# Shaping a minibinder against a PTS lactose/cellobiose transporter subunit

The starting design is a 63-residue minibinder that lays its second and third helices against subunit IIA of a PTS lactose/cellobiose transporter from an unclassified Faecalibacterium.

Target sequence: MDEKLLVTIFQIIGAAGSAKSNYMEAMAAAREGNFDEIDRLLKEGDDFYKEAHDIHIDLLGMQDSEEGLPTSLILIHAEDQMMSAEQTRMMAEEFIYLYKDKYGVKD

Starting binder: SREEEIQELARILRRRLHGIGVTKEDIELIVRALKRLSREVGMKPKFAYNVVLNAIEDVMRMQ

A model of the two together, with the target as the first chain:
């Protein structure tokens, strides 16, 4: 089992999780009518997502003979978490739009 | 301290992984990965612990 590969895969999961957490926080802020932090939260989330995506792309280019079933499953999990973060981002945009309209926020 | 927190989380992680049926060899590999996430990658120790534990729990459910 390649320990360095496992660490890299956990980095993807962690970064994707951080991206999703930021997007969830942005939606929660919008629900509460607090729009001051939303742009920062989305930006930070996007930075984390880019980190996960960049690591994932590099890893896929190198991964040819992955050993052990748990490592393969952990990589699949990392890909699922990236997709989950991406979907959360798309939902956050719609939720924020709706709450801005509800609260009459123009900018 | 940060190092004391890493060692405590490693001890807790070993116990949790054993409890869900992870093999001894895999437990030690995963614990080493946790420590490197905290020491080399700079991930906050509690966050790294949650990332690692949640991922392994999810993988074990898939099996």
């Amino acid at each position: 089992m390649d320990e360095k590969l496992l660490v890299t895969i956990f980095q993807i999961i962690g970064a994707a999780g951080s991206a999703k957490s930021n997007y969830m926080e942005a939606m929660a802020a919008a629900r509460e009518g607090n729009f001051d932090e939303i742009d920062r939260l989305l930006k930070e989330g996007d930075d984390f997502y880019k980190e996960a995506h960049d690591i994932h792309i590099d890893l896929l280019g190198m991964q040819d003979s992955e050993e052990g079933l748990p490592t393969s499953l952990i990589l699949i999990h990392a890909e699922d978490q990236m997709m989950s973060a991406e979907q959360t981002r798309m939902m956050a945009e719609e939720f924020i739009y709706l709450y801005k309209d509800k609260y009459g926020v123009k900018d | 301290s940060r190092e004391e927190e890493i060692q405590e989380l490693a001890r807790i992680l070993r116990r949790r992984l054993h409890g869900i049926g992870v093999t001894k060899e895999d437990i030690e590999l995963i614990v080493r990965a946790l420590k490197r996430l905290s020491r080399e990658v700079g991930m906050k120790p509690k966050f790294a612990y949650n990332v690692v534990l949640n991922a392994i729990e999810d993988v074990m459910r898939m099996q």

All structures and binding effects described here come from computer modelling rather than measurement.

Along binder helix 2, L29, A33, L37 and V41 cover the target's N-terminal stretch from M1 to Q11, while binder R32 and R36 form salt bridges with target E3. On helix 3, binder F47 rests over target G14, and binder V51, V52, A55 and I56 gather around target F10. Farther along, binder D58 hydrogen-bonds to target H77, and binder V59 and Q63 meet target L73. Each round mutates the reference, meaning the best design so far.

## The surface from target E3 to G14

Round 1 assesses R32Q/A55I, and the binder is predicted to underperform the reference. Glutamine removes the charge that pairs with target E3, while isoleucine adds branched bulk where alanine fits against target F10. Either could be costly, but the variant cannot be placed reliably on the target, and the pair does not separate their effects.

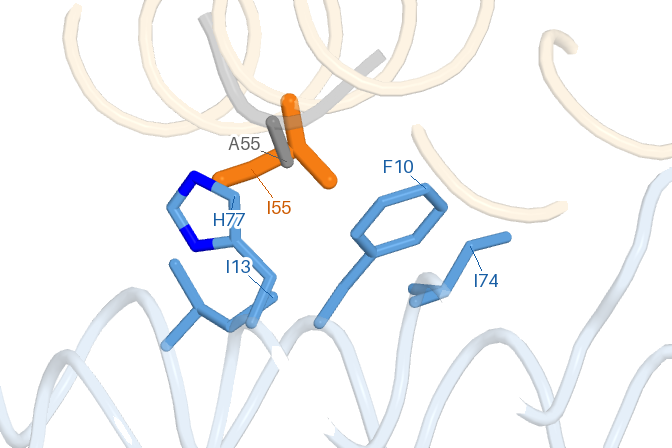
Binder mutation A55I, with the old side chain in gray, the new one in orange, and target F10, I13, I74 and H77 in blue. In every panel, a dashed line is a polar contact in that particular model; the text counts only contacts that most of the models share.

When R36I is introduced in round 2, predicted binding holds steady. The arginine lies against target V7 and pairs with target E3. Isoleucine cannot form that salt bridge, so the bridge may be dispensable, or nonpolar contact may compensate. The new geometry is too uncertain to tell, and the reference is unchanged.

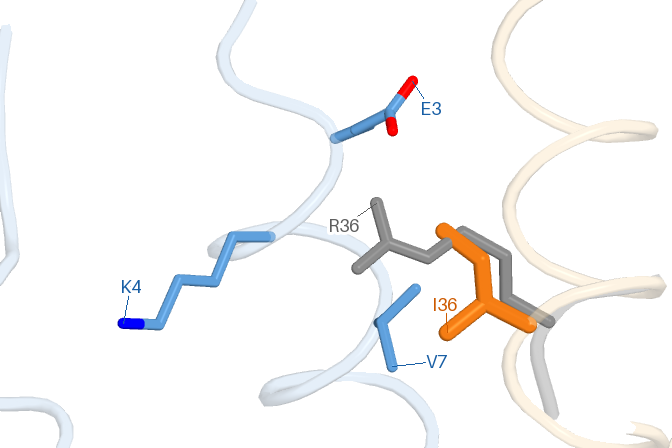
Binder mutation R36I beside target E3, K4 and V7.

In round 3, V51F weakens modelled binding. Valine nestles among target F10, I13 and G14, where glycine's lack of a side chain lets helices approach closely. An aromatic ring may be too large for this space, although no dependable structure confirms it.

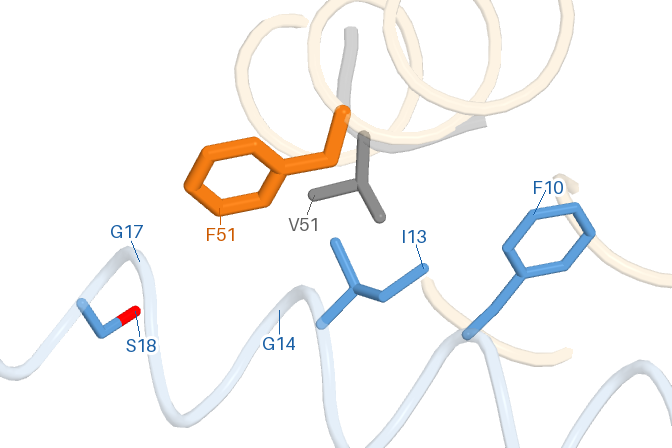
Binder mutation V51F with target F10, I13, G14, G17 and S18.

The round 4 variant, L34F/R36T, is predicted to enhance affinity and becomes the reference. Threonine keeps the contact with target V7 and replaces the salt bridge to target E3 with a hydrogen bond. Its methyl and hydroxyl groups suit a site with nonpolar and acidic neighbours. Binder position 34 makes no lasting target contact before or after, but it could act through the fold, so neither mutation earns sole credit.

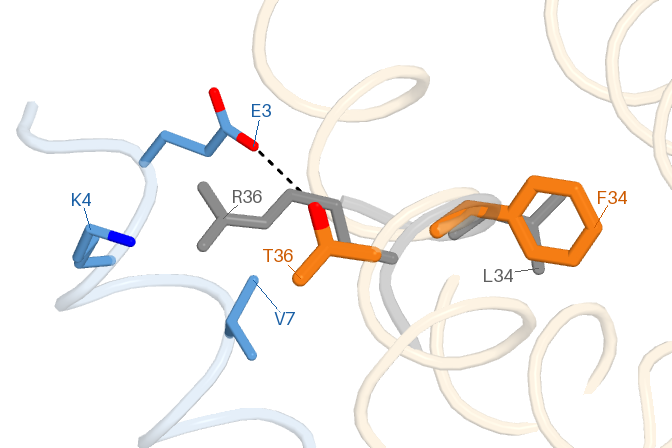
Binder mutations R36T and L34F, shown with target E3, K4 and V7.

The likely effect of L37F, in round 5, is weaker predicted binding. Leucine fits against target V7 and F10. Phenylalanine is also hydrophobic, so its size or flat shape is the more plausible difficulty, though its placement is unresolved.

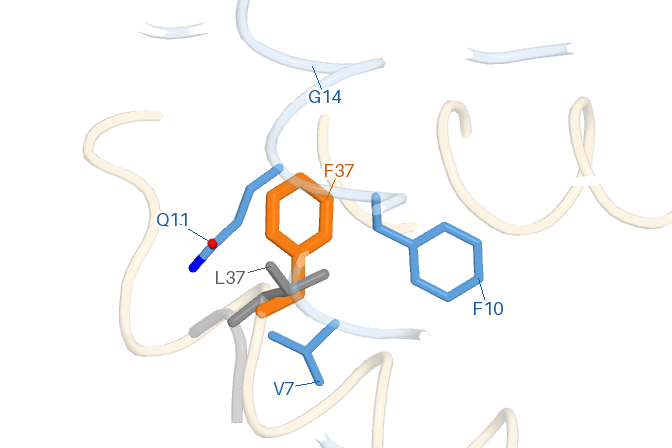
Binder mutation L37F near target V7, F10, Q11 and G14.

Round 6 assesses L37I/Q63K, and the binder falls far below the reference in the prediction. Isoleucine moves the branch point closer to the backbone opposite target V7 and F10, while lysine puts a charge where glutamine touches the nonpolar target L73. Both are plausible liabilities, but the modelled complex is too uncertain to show what happens at either site.

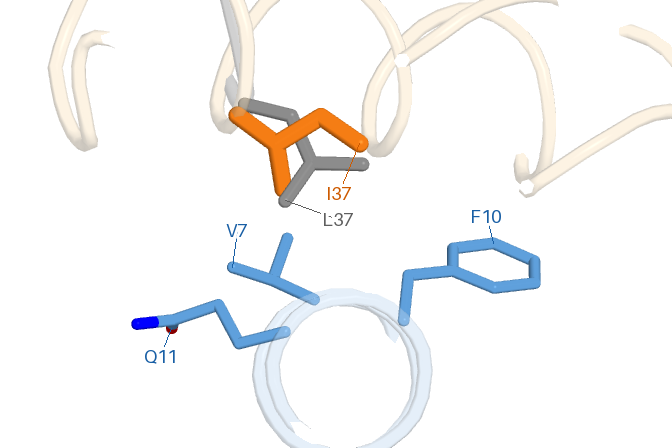
Binder mutation L37I with target V7, F10 and Q11.

## Target F10 and the surrounding binder helices

When I56M enters the reference in round 7, computed binding improves greatly, and the mutation is carried forward. Isoleucine touches target F10 and I74, whereas methionine keeps only F10. Meanwhile binder I30, on the neighbouring helix, comes into contact with the same ring. The flexible, unbranched methionine may let the helices settle more comfortably around F10, outweighing the lost contact.

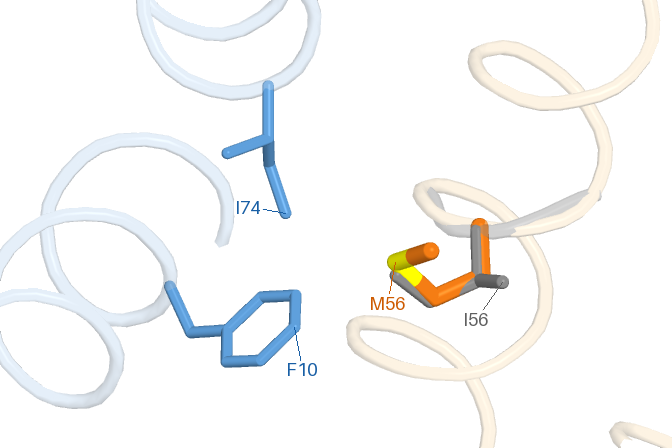
Binder mutation I56M beside target F10 and I74.

In round 8, S38A sharply weakens predicted binding. Neither serine nor alanine at this helix 2 position touches the target consistently, so the contacts offer no explanation. The hydroxyl might support the binder's own structure, but that is conjecture.

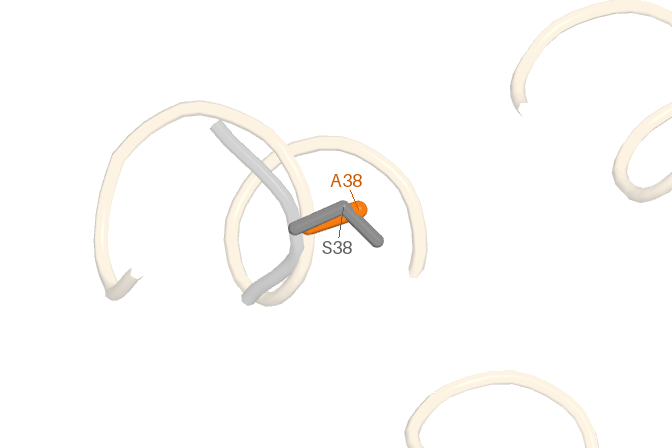
Binder mutation S38A, with no target residue close enough to be drawn.

## The target's N-terminus and adjoining helical face

The round 9 variant, L29V/A33G, is predicted to lower affinity substantially. Valine still reaches target M1 and E3 but loses leucine's contact with target L6. Glycine gives up alanine's fit against target L6 and F10 and only grazes E3 and V7. Binder D26 gains a contact with target M1, apparently too little compensation. Both mutations strip nonpolar surface from around L6, and glycine may also loosen the helix.

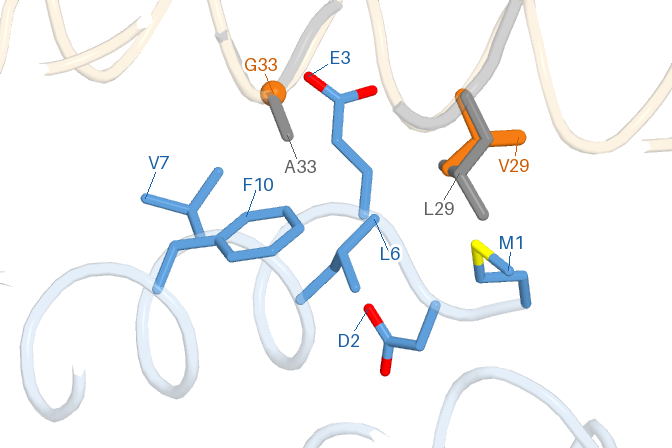
Binder mutations L29V and A33G with target M1, D2, E3, L6, V7 and F10.

The expected effect of L29F/L37F, in round 10, is much weaker binding. Binder F29 keeps leucine's partners and adds target D2 and L69, while binder F37 retains target F10 but trades V7 for Q11. Elsewhere, binder E40 gains a hydrogen bond to target Q11, and binder M43 meets target F48. However, binder I30 and V51 lose target F10, and binder V41 loses target Q11. The rings seem to shift the interface, gaining peripheral contacts at the expense of the central fit.

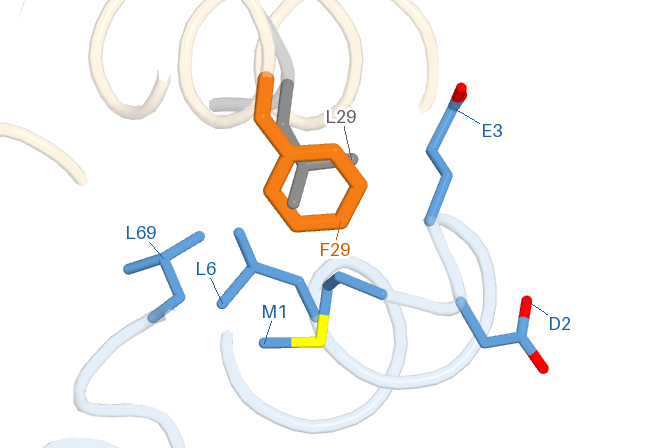
Binder mutation L29F among target M1, D2, E3, L6 and L69.

Round 11 assesses L29H/V51T, and the binder is predicted to trail the reference by a wide margin. Histidine retains target M1 but loses E3 and L6, and threonine retains target I13 but loses F10 and G14. Binder A33 also parts from target L6, and the hydrogen bond from binder T36 to target E3 disappears. Both mutations bring polar groups to largely nonpolar sites, which may explain the loosening, though their shares are unknown.

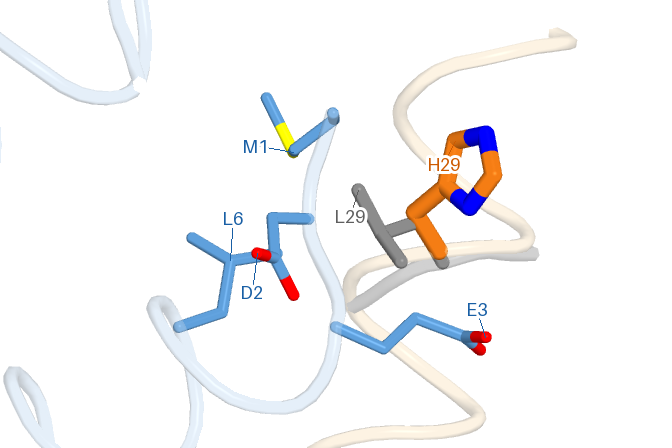
Binder mutation L29H beside target M1, D2, E3 and L6.

When A33W/V59W is introduced in round 12, modelled binding declines steeply. Alanine sits close against target L6 and F10, and valine, toward the other end of the interface, against target L73 and I74. Tryptophan probably overfills one or both spaces, although no trustworthy arrangement of the complex emerges.

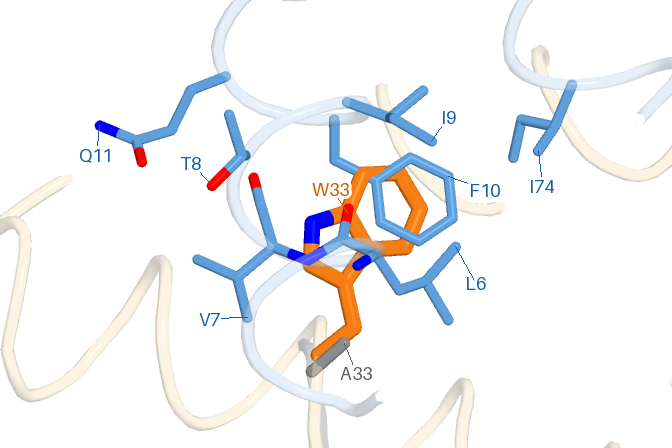
Binder mutation A33W, with the variant laid onto the earlier design's pose, among target L6, V7, T8, I9, F10, Q11 and I74.

In round 13, R32F greatly weakens computed binding. The ring still touches target E3 but cannot form arginine's salt bridge, and binder V51 loses contact with target F10. This suggests that the charge at position 32 matters, consistent with round 1. Unlike round 2, this change leaves no other arginine paired with E3.

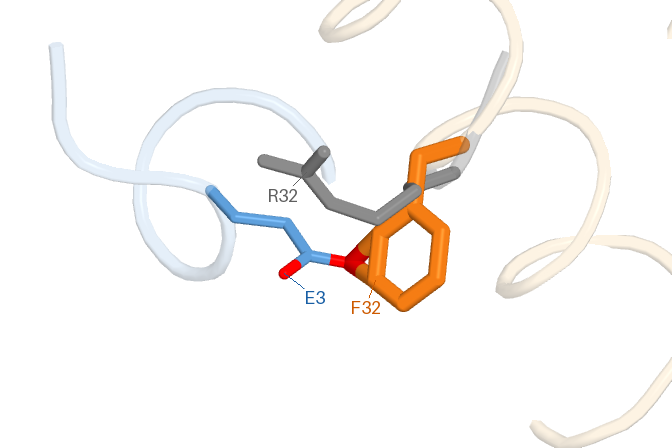
Binder mutation R32F next to target E3.

## Binder helix 2 and the margins of the interface

The round 14 variant, T23P, is predicted to lower affinity. This position lies in the loop before binder helix 2, and neither residue engages the target steadily. The contacts leave the loss unexplained, though proline's constrained backbone and missing hydroxyl could alter how the helix begins.

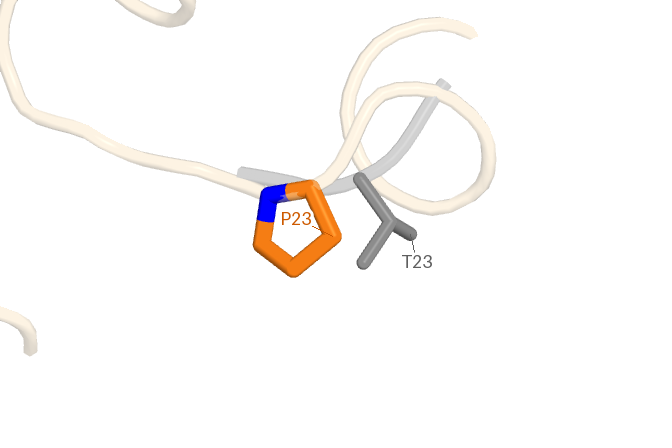
Binder mutation T23P, with no target residue near enough to appear.

The likely effect of I30T, in round 15, is stronger predicted binding, and this variant becomes the reference. Both isoleucine and threonine lie against target F10, so no change of partner accounts for the gain. The smaller threonine may ease crowding near the ring while preserving the contact.

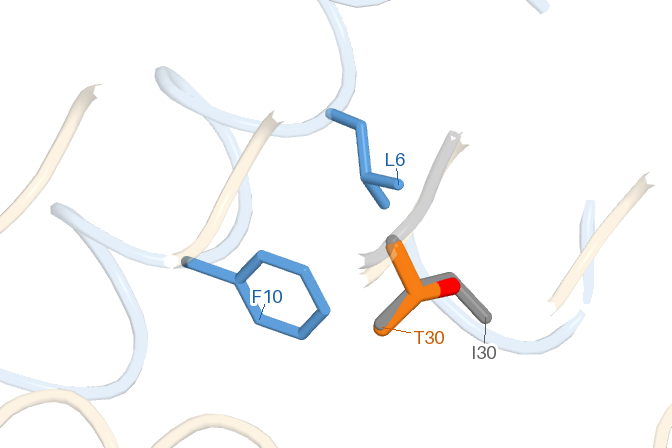
Binder mutation I30T beside target L6 and F10.

Round 16 assesses K24D/R61A, and the binder is predicted to perform like the reference, which is retained. These positions, on binder helices 2 and 3, have no persistent target partners before or after. That may be why a sizeable shift toward negative charge makes little difference.

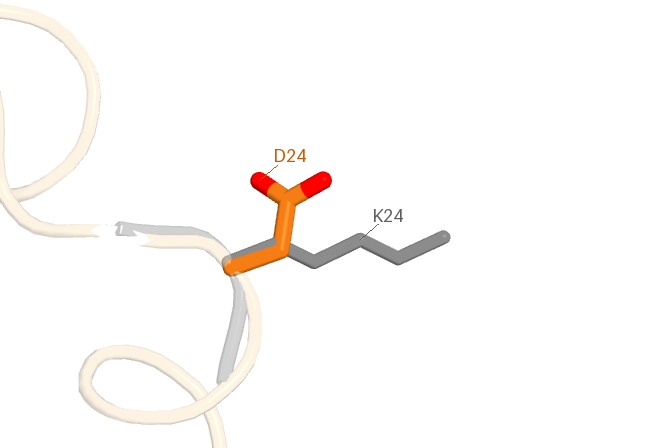
Binder mutation K24D, with no target residue within drawing range.

## The assembled interface

The best design overall carries I30T/L34F/R36T/I56M. It is predicted to bind far better than the starting design, and its interface is modelled with confidence.

Final binder: SREEEIQELARILRRRLHGIGVTKEDIELTVRAFKTLSREVGMKPKFAYNVVLNAMEDVMRMQ

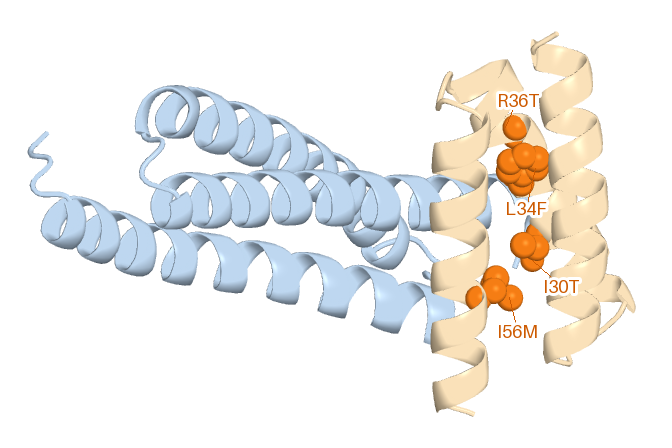
The whole final complex, with the target in pale blue, the binder in pale orange, and side chains that differ from the start as orange spheres.

The predictions favor a snug, mostly nonpolar enclosure for target F10. The binder supplies small alanines at 33 and 55, leucine at 37 and valines at 51 and 52, with flexible methionine at 56 and compact threonine at 30 each preferred over isoleucine. At the target's N-terminus, they favor binder L29 against target L6 and the positive charge of binder R32 against target E3. Binder position 36 can do without a charge, and a hydrogen-bonding threonine is favored there in combination with binder F34. Binder D58, V59, M62 and Q63 cover the patch formed by target L73, I74 and H77, though none is tested alone.

The predictions disfavor aromatic replacements at binder positions 32, 37 and 51. Paired mutations also caution against changing the size or polarity of binder L29, or replacing binder A33 with glycine or tryptophan. Finally, they favor keeping binder S38 and T23, which appear to matter despite having no steady contact with the target.